Mutations in a nanobody designed against diaminopimelate epimerase

The target is diaminopimelate epimerase from Bacillaceae.

Target sequence (possibly a single domain): MSEDYAFRFHIKDSYPIDKPETKEAVVFTKIKTKAGDILFEGDVRVHVTSIGIFPVVKDIASAVSNKSLRQLLTAEVKRYVRPHRNFL

Starting nanobody, numbered sequentially along the chain: QVQLQESGGGLVQAGGSLRLSCAASGTSVSDLTVGWYRQAPGKERELVAGIFVSGFIFYADSVKSRFTISRDNAKNTVYLQMNSLKPEDTAVYYCAAIDERYTGGMYWGQGTQVTVSS

Modelled complex:
């Protein structure tokens, strides 16, 4: 059940990169278990483009090893970044 | 429920200054990412300045060095100091916020008119 984890995000920085219409957002990411143990605390880069929001796969993989948690992290960070598109 | 109330708009001569205020209620401004948008007649709404919960600050190129965004946690208010105002700064200015405690959309203020005469 995905309710075993709590996610906290905030955007630390954003800048254009050498890809058309792409900004790279640096997202502080903290993942806790229900018991309060910190599984990950660090940055996840997210590419914000005209056609979508794409977390950097290498950063997701480095954050957590569990496949289902990686999928959940990917979904949650995209959901977090989406309303910030107009600020980036 | 986050609510935003803008104030400080008005008529000012070119070269003058105004300070806009965005008073937040329903949560601490320290939990909010806040932006100032403007919309001139016949134009699309544009982001002019933003302050993230992290302290990261964004300015549009058109207002860099002339506008300063700041946050006062004690007054639960975000300010936009506008200096060296130009007629092209004439617009309705809106405060908008994202509540960083939750995944969700933006909250908007009602807007305040800024008119810069030549």
């Amino acid at each position: 059940m995905s309710e075993d984890y709590a996610f906290r995000f905030h955007i630390k920085d954003s800048y254009p990169i050498d890809k058309p219409e792409t900004k790279e957002a640096v997202v502080f990411t903290k993942i806790k278990t229900k018991a309060g143990d910190i599984l990950f605390e660090g940055d996840v880069r997210v590419h914000v483009t005209s056609i979508g929001i794409f977390p950097v796969v290498k950063d997701i993989a480095s954050a957590v090893s569990n496949k289902s948690l990686r999928q959940l992290l990917t979904a949650e960070v995209k959901r977090y970044v989406r309303p910030h598109r107009n600020f980036l | 429920q986050v609510q935003l109330q803008e104030s400080g708009g008005g008529l000012v001569q070119a070269g003058g200054s105004l300070r806009l205020s965005c008073a937040a209620s329903g949560t601490s401004v320290s939990d909010l990412t806040v932006g100032w948008y403007r919309q001139a007649p016949g134009k699309e709404r544009e982001l002019v300045a933003g302050i993230f919960v992290s302290g990261f600050i964004f300015y549009a190129d058109s207002v860099k060095s002339r506008f300063t965004i700041s946050r006062d946690n004690a007054k639960n208010t975000v300010y936009l100091q506008m200096n060296s105002l130009k007629p092209e700064d004439t617009a309705v200015y809106y405060c908008a916020a994202i509540d960083e405690r939750y995944t969700g959309g933006m909250y908007w203020g009602q807007g305040t008119q800024v008119t810069v005469s030549s």

All structures and outcomes described here are computed predictions, not measurements of binding.

(1) The first candidate has proline in place of Phe52 in CDR2, and predicted affinity falls sharply from the baseline, here the starting design. Phe52 rests against target Ile11, His84, Phe87 and Leu88, whereas the mutant cannot be placed reliably. Proline probably cannot cover this largely hydrophobic patch and may also distort the loop.

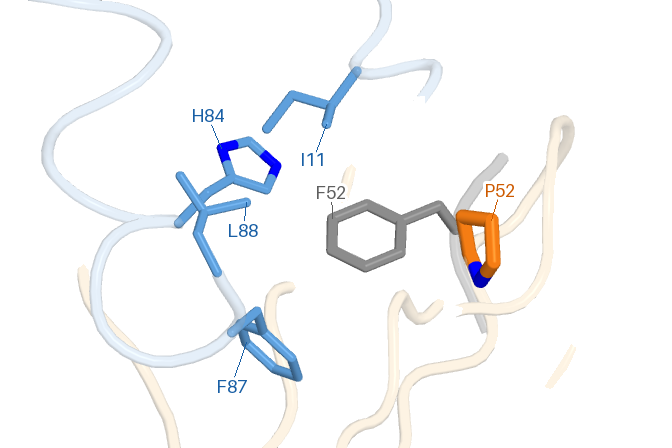
Proline in place of binder Phe52, with the old side chain gray, the new one orange, and target Ile11, His84, Phe87 and Leu88 blue. The close-ups each come from a single predicted structure, whose polar contacts are dashed; some don't hold up in repeat predictions, and the text doesn't count them.

(2) With valine in place of Ile98 in CDR3, predicted affinity falls steeply. Ile98 lies against Pro83, His84 and Phe87 on a target helix, and the mutant has no dependable binding mode. Valine is also hydrophobic but one carbon smaller, which suggests that reach matters here.

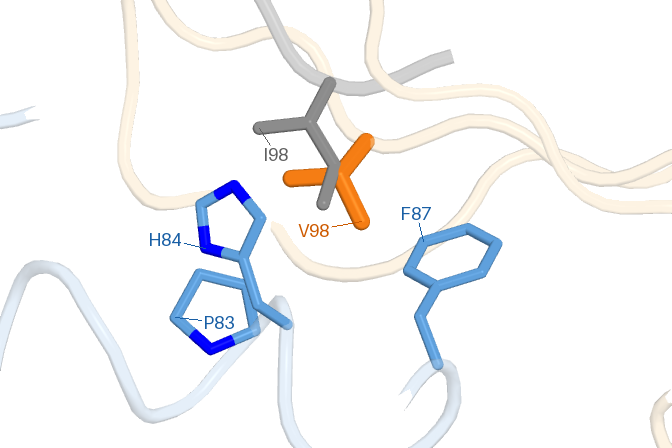
Valine in place of binder Ile98, with target Pro83, His84 and Phe87.

(3) Glutamate in place of Gly35 in CDR1 causes a large fall in predicted affinity. The glycine only grazes target Phe87, and the mutant's position on the target is uncertain. A long, charged side chain may be hard to accommodate beside that ring.

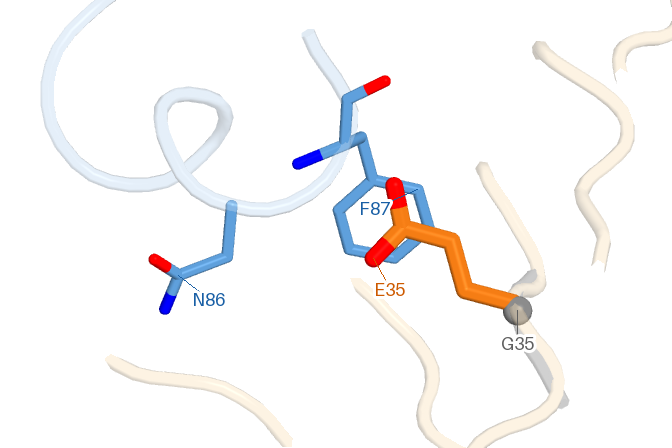
Glutamate in place of binder Gly35, overlaid on the baseline pose, with target Asn86 and Phe87.

(4) Phenylalanine in place of Gly104 in CDR3 leaves predicted affinity about the same. Gly104 brushes target Pro83, but the new ring finds no lasting partner, while binder Thr103 shifts from target Arg79 to Tyr80. The added bulk appears to contribute little and is not kept.

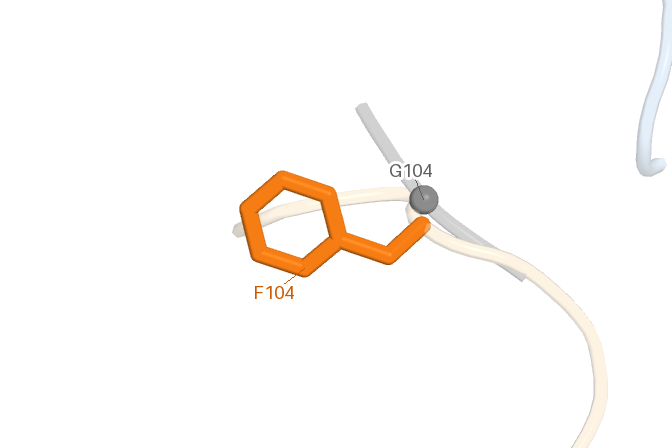
Phenylalanine in place of binder Gly104, with no target residue near enough to draw.

(5) With glutamate in place of Met106 in CDR3, predicted affinity is essentially unchanged. The methionine's contact with target Phe87 disappears without replacement, so it seems dispensable in this setting. The starting design remains the baseline.

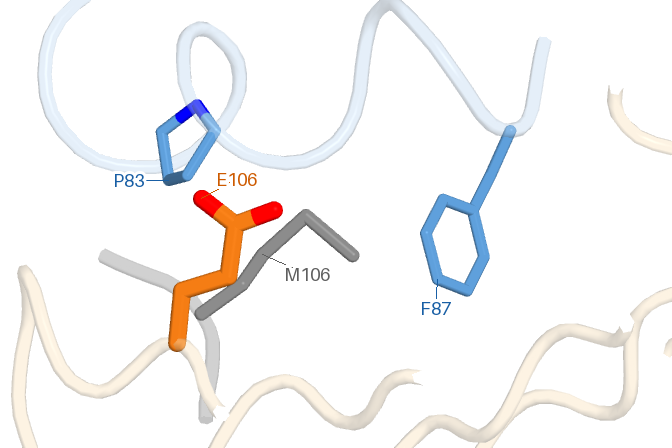
Glutamate in place of binder Met106, with target Pro83 and Phe87.

(6) This candidate carries aspartate in place of Glu100 in CDR3, and predicted affinity rises. The shorter acid keeps the hydrogen bonds to target Tyr80 and His84 and the packing against Tyr80, though not against His84. Binder Thr33 gains a hydrogen bond to target His84, and binder Leu47 and Phe58 now meet target Asn86 and Phe87, respectively. Shortening the side chain may let neighboring residues settle closer to the helix. The candidate becomes the baseline.

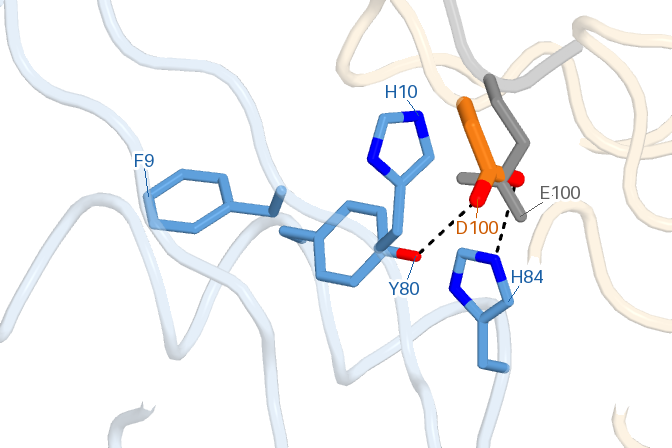
Aspartate in place of binder Glu100, with target Phe9, His10, Tyr80 and His84.

(7) Glutamate in place of Asp31 in CDR1 is paired with aspartate in place of Ser54 in CDR2, and predicted affinity falls sharply. In the baseline, Asp31 hardly reaches target Arg8, while Ser54 hydrogen-bonds to the backbone of target Ile11. The mutant gives no trustworthy complex. Losing the serine hydroxyl beside the target strand is a plausible cause, but neither mutation is tested alone.

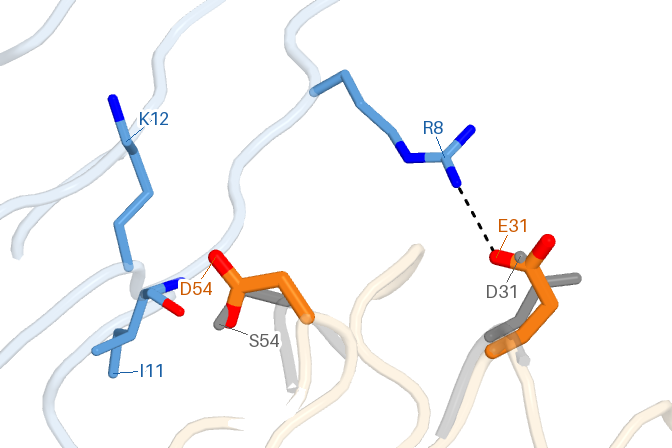
Aspartate in place of binder Ser54 and glutamate in place of Asp31, with target Arg8, Ile11 and Lys12.

(8) With lysine in place of Arg101 in CDR3, predicted affinity falls. Arg101 lies against target Arg8, whereas lysine holds no stable contact. The contacts of binder Leu47 with target Asn86 and binder Phe58 with target Phe87 also lapse. Since the charge is preserved, arginine's flat guanidinium group may be what matters.

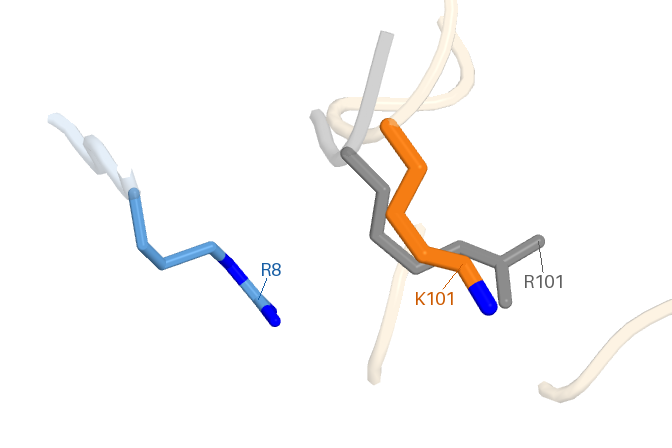
Lysine in place of binder Arg101, with target Arg8.

(9) Asparagine is put in place of both Thr33 in CDR1 and Val53 in CDR2, and predicted affinity falls. Asn33 retains threonine's contacts with target His84 and Phe87, and Asn53 trades packing against target His10 for a hydrogen bond. Binder Tyr37 reaches target Phe87, but binder Phe52 leaves target Leu88 and binder Asp100 loses its hydrogen bond to target His84. These losses may outweigh the gains, though they cannot be assigned to either mutation.

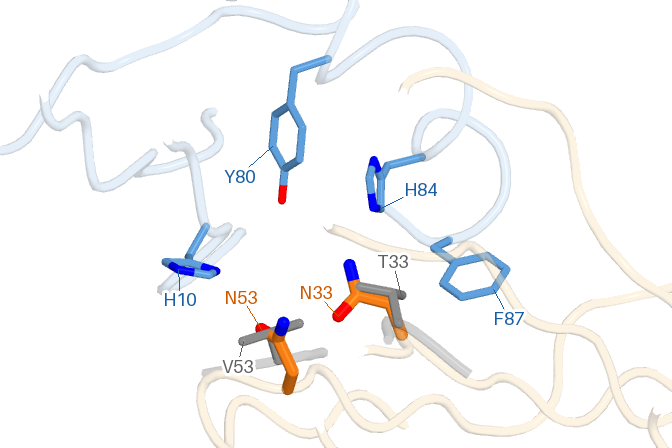
Asparagine in place of binder Thr33 and Val53, with target His10, Tyr80, His84 and Phe87.

(10) Asparagine in place of Phe58 in CDR2 brings a rise in predicted affinity. Where the ring leaned on target Phe87, the amide hydrogen-bonds to that residue's backbone. Binder Tyr37 also bonds to the backbone of target Asn86, which loses its contact with binder Leu47. Binder Ala96 and Asp100 gain packing against target Phe87 and His84, respectively. A smaller polar side chain seems to suit the backbone groups at the helix end, and Asn58 is carried forward.

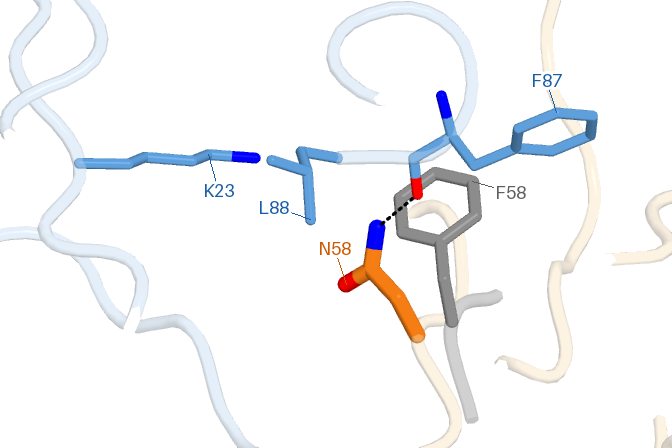
Asparagine in place of binder Phe58, with target Lys23, Phe87 and Leu88.

(11) With glutamine in place of Ile98 in CDR3, predicted affinity holds roughly level. Glutamine covers target Pro83, His84 and Phe87 as isoleucine does, although binder Asp100 stops packing against His84. Taken with the valine result, this suggests that sufficient length matters more than strict hydrophobicity. The baseline keeps Ile98.

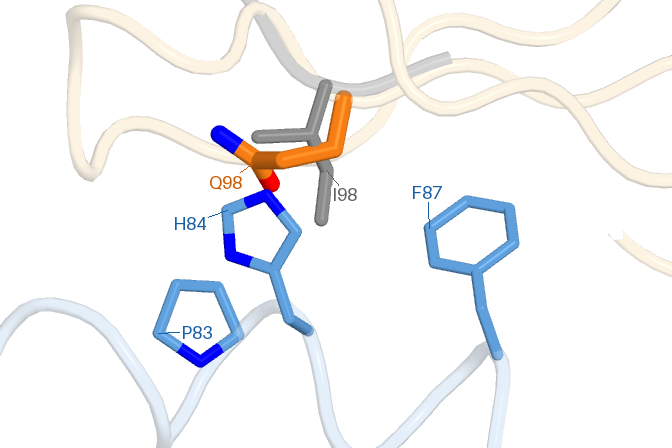
Glutamine in place of binder Ile98, with target Pro83, His84 and Phe87.

(12) The candidate combines serine in place of Gly35 in CDR1 with tyrosine in place of Gly104 in CDR3, and its predicted affinity falls. Ser35 engages target Phe87 more fully than glycine, Tyr104 finds no consistent partner, and binder Thr103 gains contact with target Tyr80. The contacts that binder Tyr37, Ala96 and Asp100 acquired in candidate 10 are lost. Serine may crowd Phe87, although the tyrosine could also contribute.

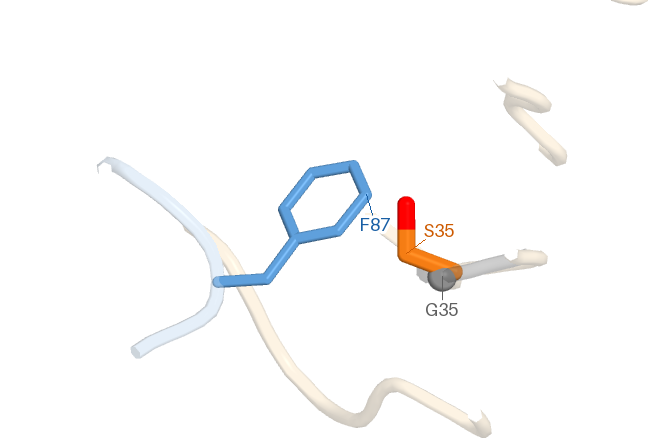
Serine in place of binder Gly35, with target Phe87.

(13) With tyrosine in place of Phe52 in CDR2, predicted affinity falls far below the baseline. Phenylalanine sits among target Ile11, His84, Phe87 and Leu88, but no convincing arrangement emerges for tyrosine. The site may offer the added hydroxyl neither room nor a hydrogen-bond partner.

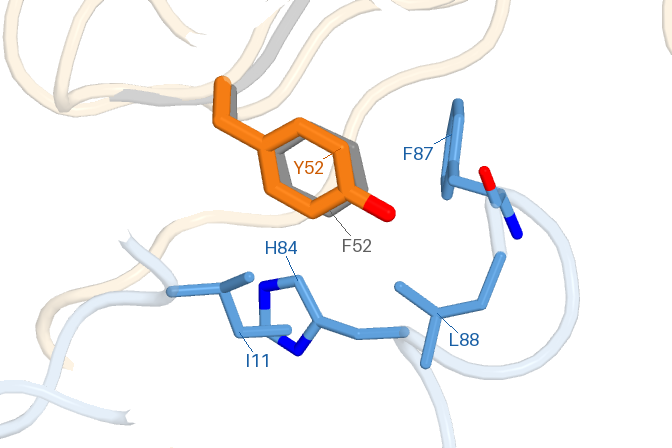
Tyrosine in place of binder Phe52, with target Ile11, His84, Phe87 and Leu88.

(14) Leucine in place of Thr103 in CDR3 makes predicted affinity rise. Threonine contacts target Arg79, whereas leucine lies against target Tyr80. The larger nonpolar side chain probably covers the aromatic ring better, and it joins the baseline.

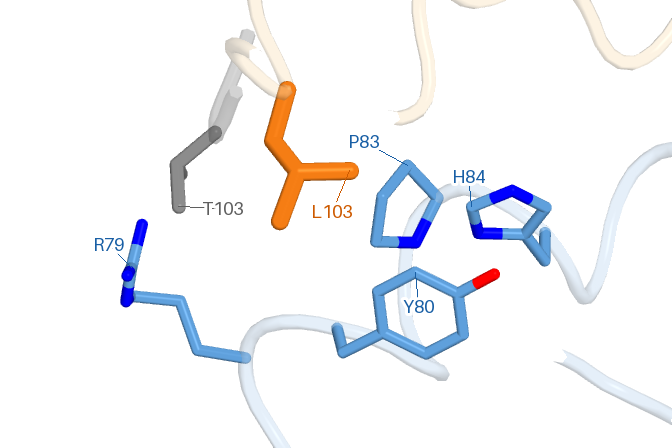
Leucine in place of binder Thr103, with target Arg79, Tyr80, Pro83 and His84.

(15) Threonine in place of Val34 in CDR1 accompanies aspartate in place of Gly104 in CDR3, and predicted affinity rises. Position 34 only skims target Phe87 before and after, and position 104 has no persistent target contact in either design. The contacts do not explain the gain, and neither mutation can be credited alone. Both are kept.

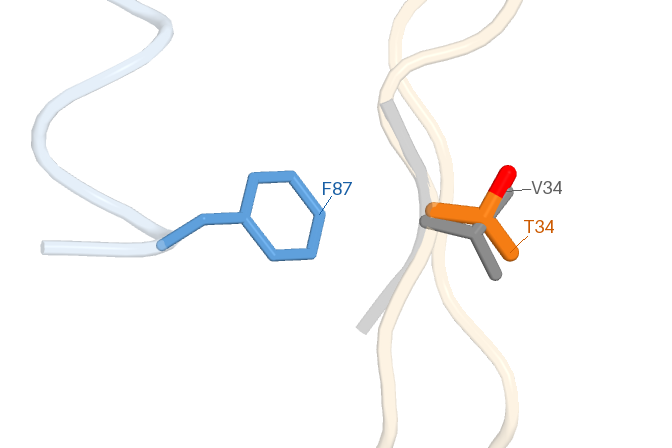
Threonine in place of binder Val34, with target Phe87.

(16) With leucine in place of Phe52 in CDR2, predicted affinity falls. Leucine still reaches target Ile11 and Leu88 but loses His84 and Phe87, and new contacts from binder Phe56 and Asn58 to target Leu88 do not compensate. The phenyl ring seems to bridge the target's strand and helix in a way that leucine cannot.

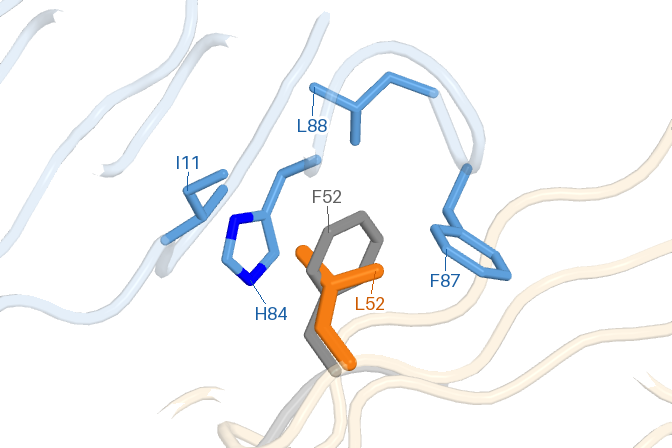
Leucine in place of binder Phe52, with target Ile11, His84, Phe87 and Leu88.

(17) Arginine in place of Gly35 in CDR1, together with tyrosine in place of Leu103 in CDR3, produces a steep fall in predicted affinity. Unlike glycine, Arg35 presses against target Phe87 and hydrogen-bonds to target His84 and the Pro83 backbone. Tyr103 keeps the baseline leucine's contacts with target Arg79 and Tyr80 and adds Phe9, while binder Asn58 and Arg101 gain packing against target Phe87 and Arg8, respectively. However, binder Thr33 loses its bond to His84 and its contact with Phe87, and binder Tyr37 loses its bond to target Asn86. Arginine may displace better interactions than it makes, but its effect is not isolated.

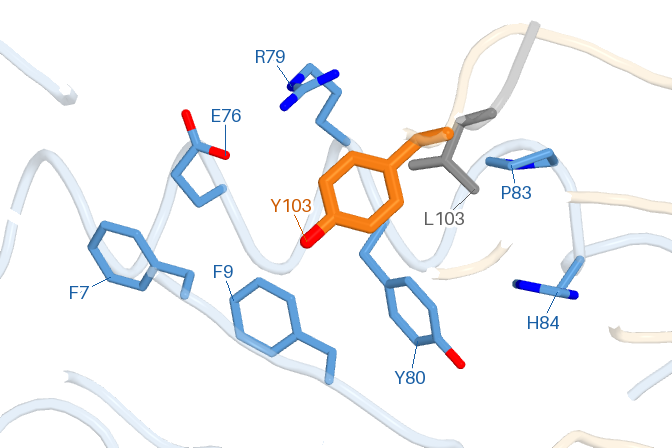
Tyrosine in place of binder Leu103, with target residues including Phe9, Arg79 and Tyr80.

The best design overall is candidate 15, which differs from the start by Thr34, Asn58, Asp100, Leu103 and Asp104. Its predicted affinity is far higher than the starting nanobody's, and its interface is modelled with confidence.

Final sequence: QVQLQESGGGLVQAGGSLRLSCAASGTSVSDLTTGWYRQAPGKERELVAGIFVSGFINYADSVKSRFTISRDNAKNTVYLQMNSLKPEDTAVYYCAAIDDRYLDGMYWGQGTQVTVSS

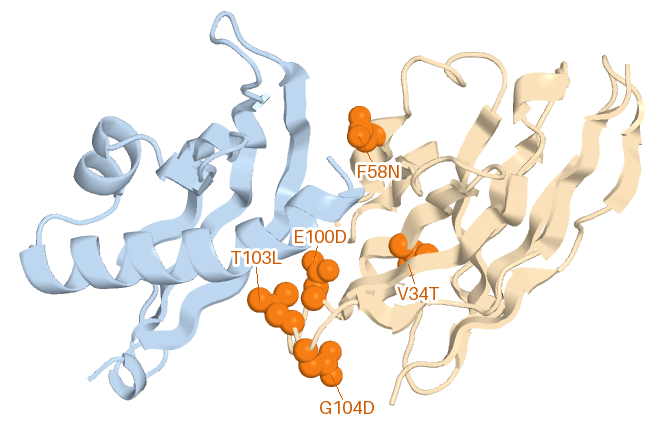
The final complex, with the target pale blue, the binder pale orange and the side chains that differ from the start as orange spheres.

The predictions favor a binder that surrounds the target's helical residues from Arg79 to Phe87 while holding the strand from His10 to Ser14. Binder Phe52 links the two and is preferred to proline, tyrosine or leucine. Along the helix, they favor a side chain with enough reach at binder position 98 (isoleucine or glutamine), a short acid at 100, leucine at 103, and hydrogen bonds from Thr33, Tyr37 and Asn58. Binder Val53, Ser54 and Phe56 line the strand, and arginine is preferred to lysine at 101. Thr34 and Asp104 are favored as a pair, for no evident reason.

The predictions argue against shortening Ile98 or enlarging Gly35: every candidate with a side chain at 35 fares worse, although only glutamate is tested alone. An acid at 54 and asparagines at 33 and 53 are also suspect, on the evidence of paired mutations. Added contacts do not reliably raise predicted affinity when they cost the established hydrogen bonds to target His84 and Asn86.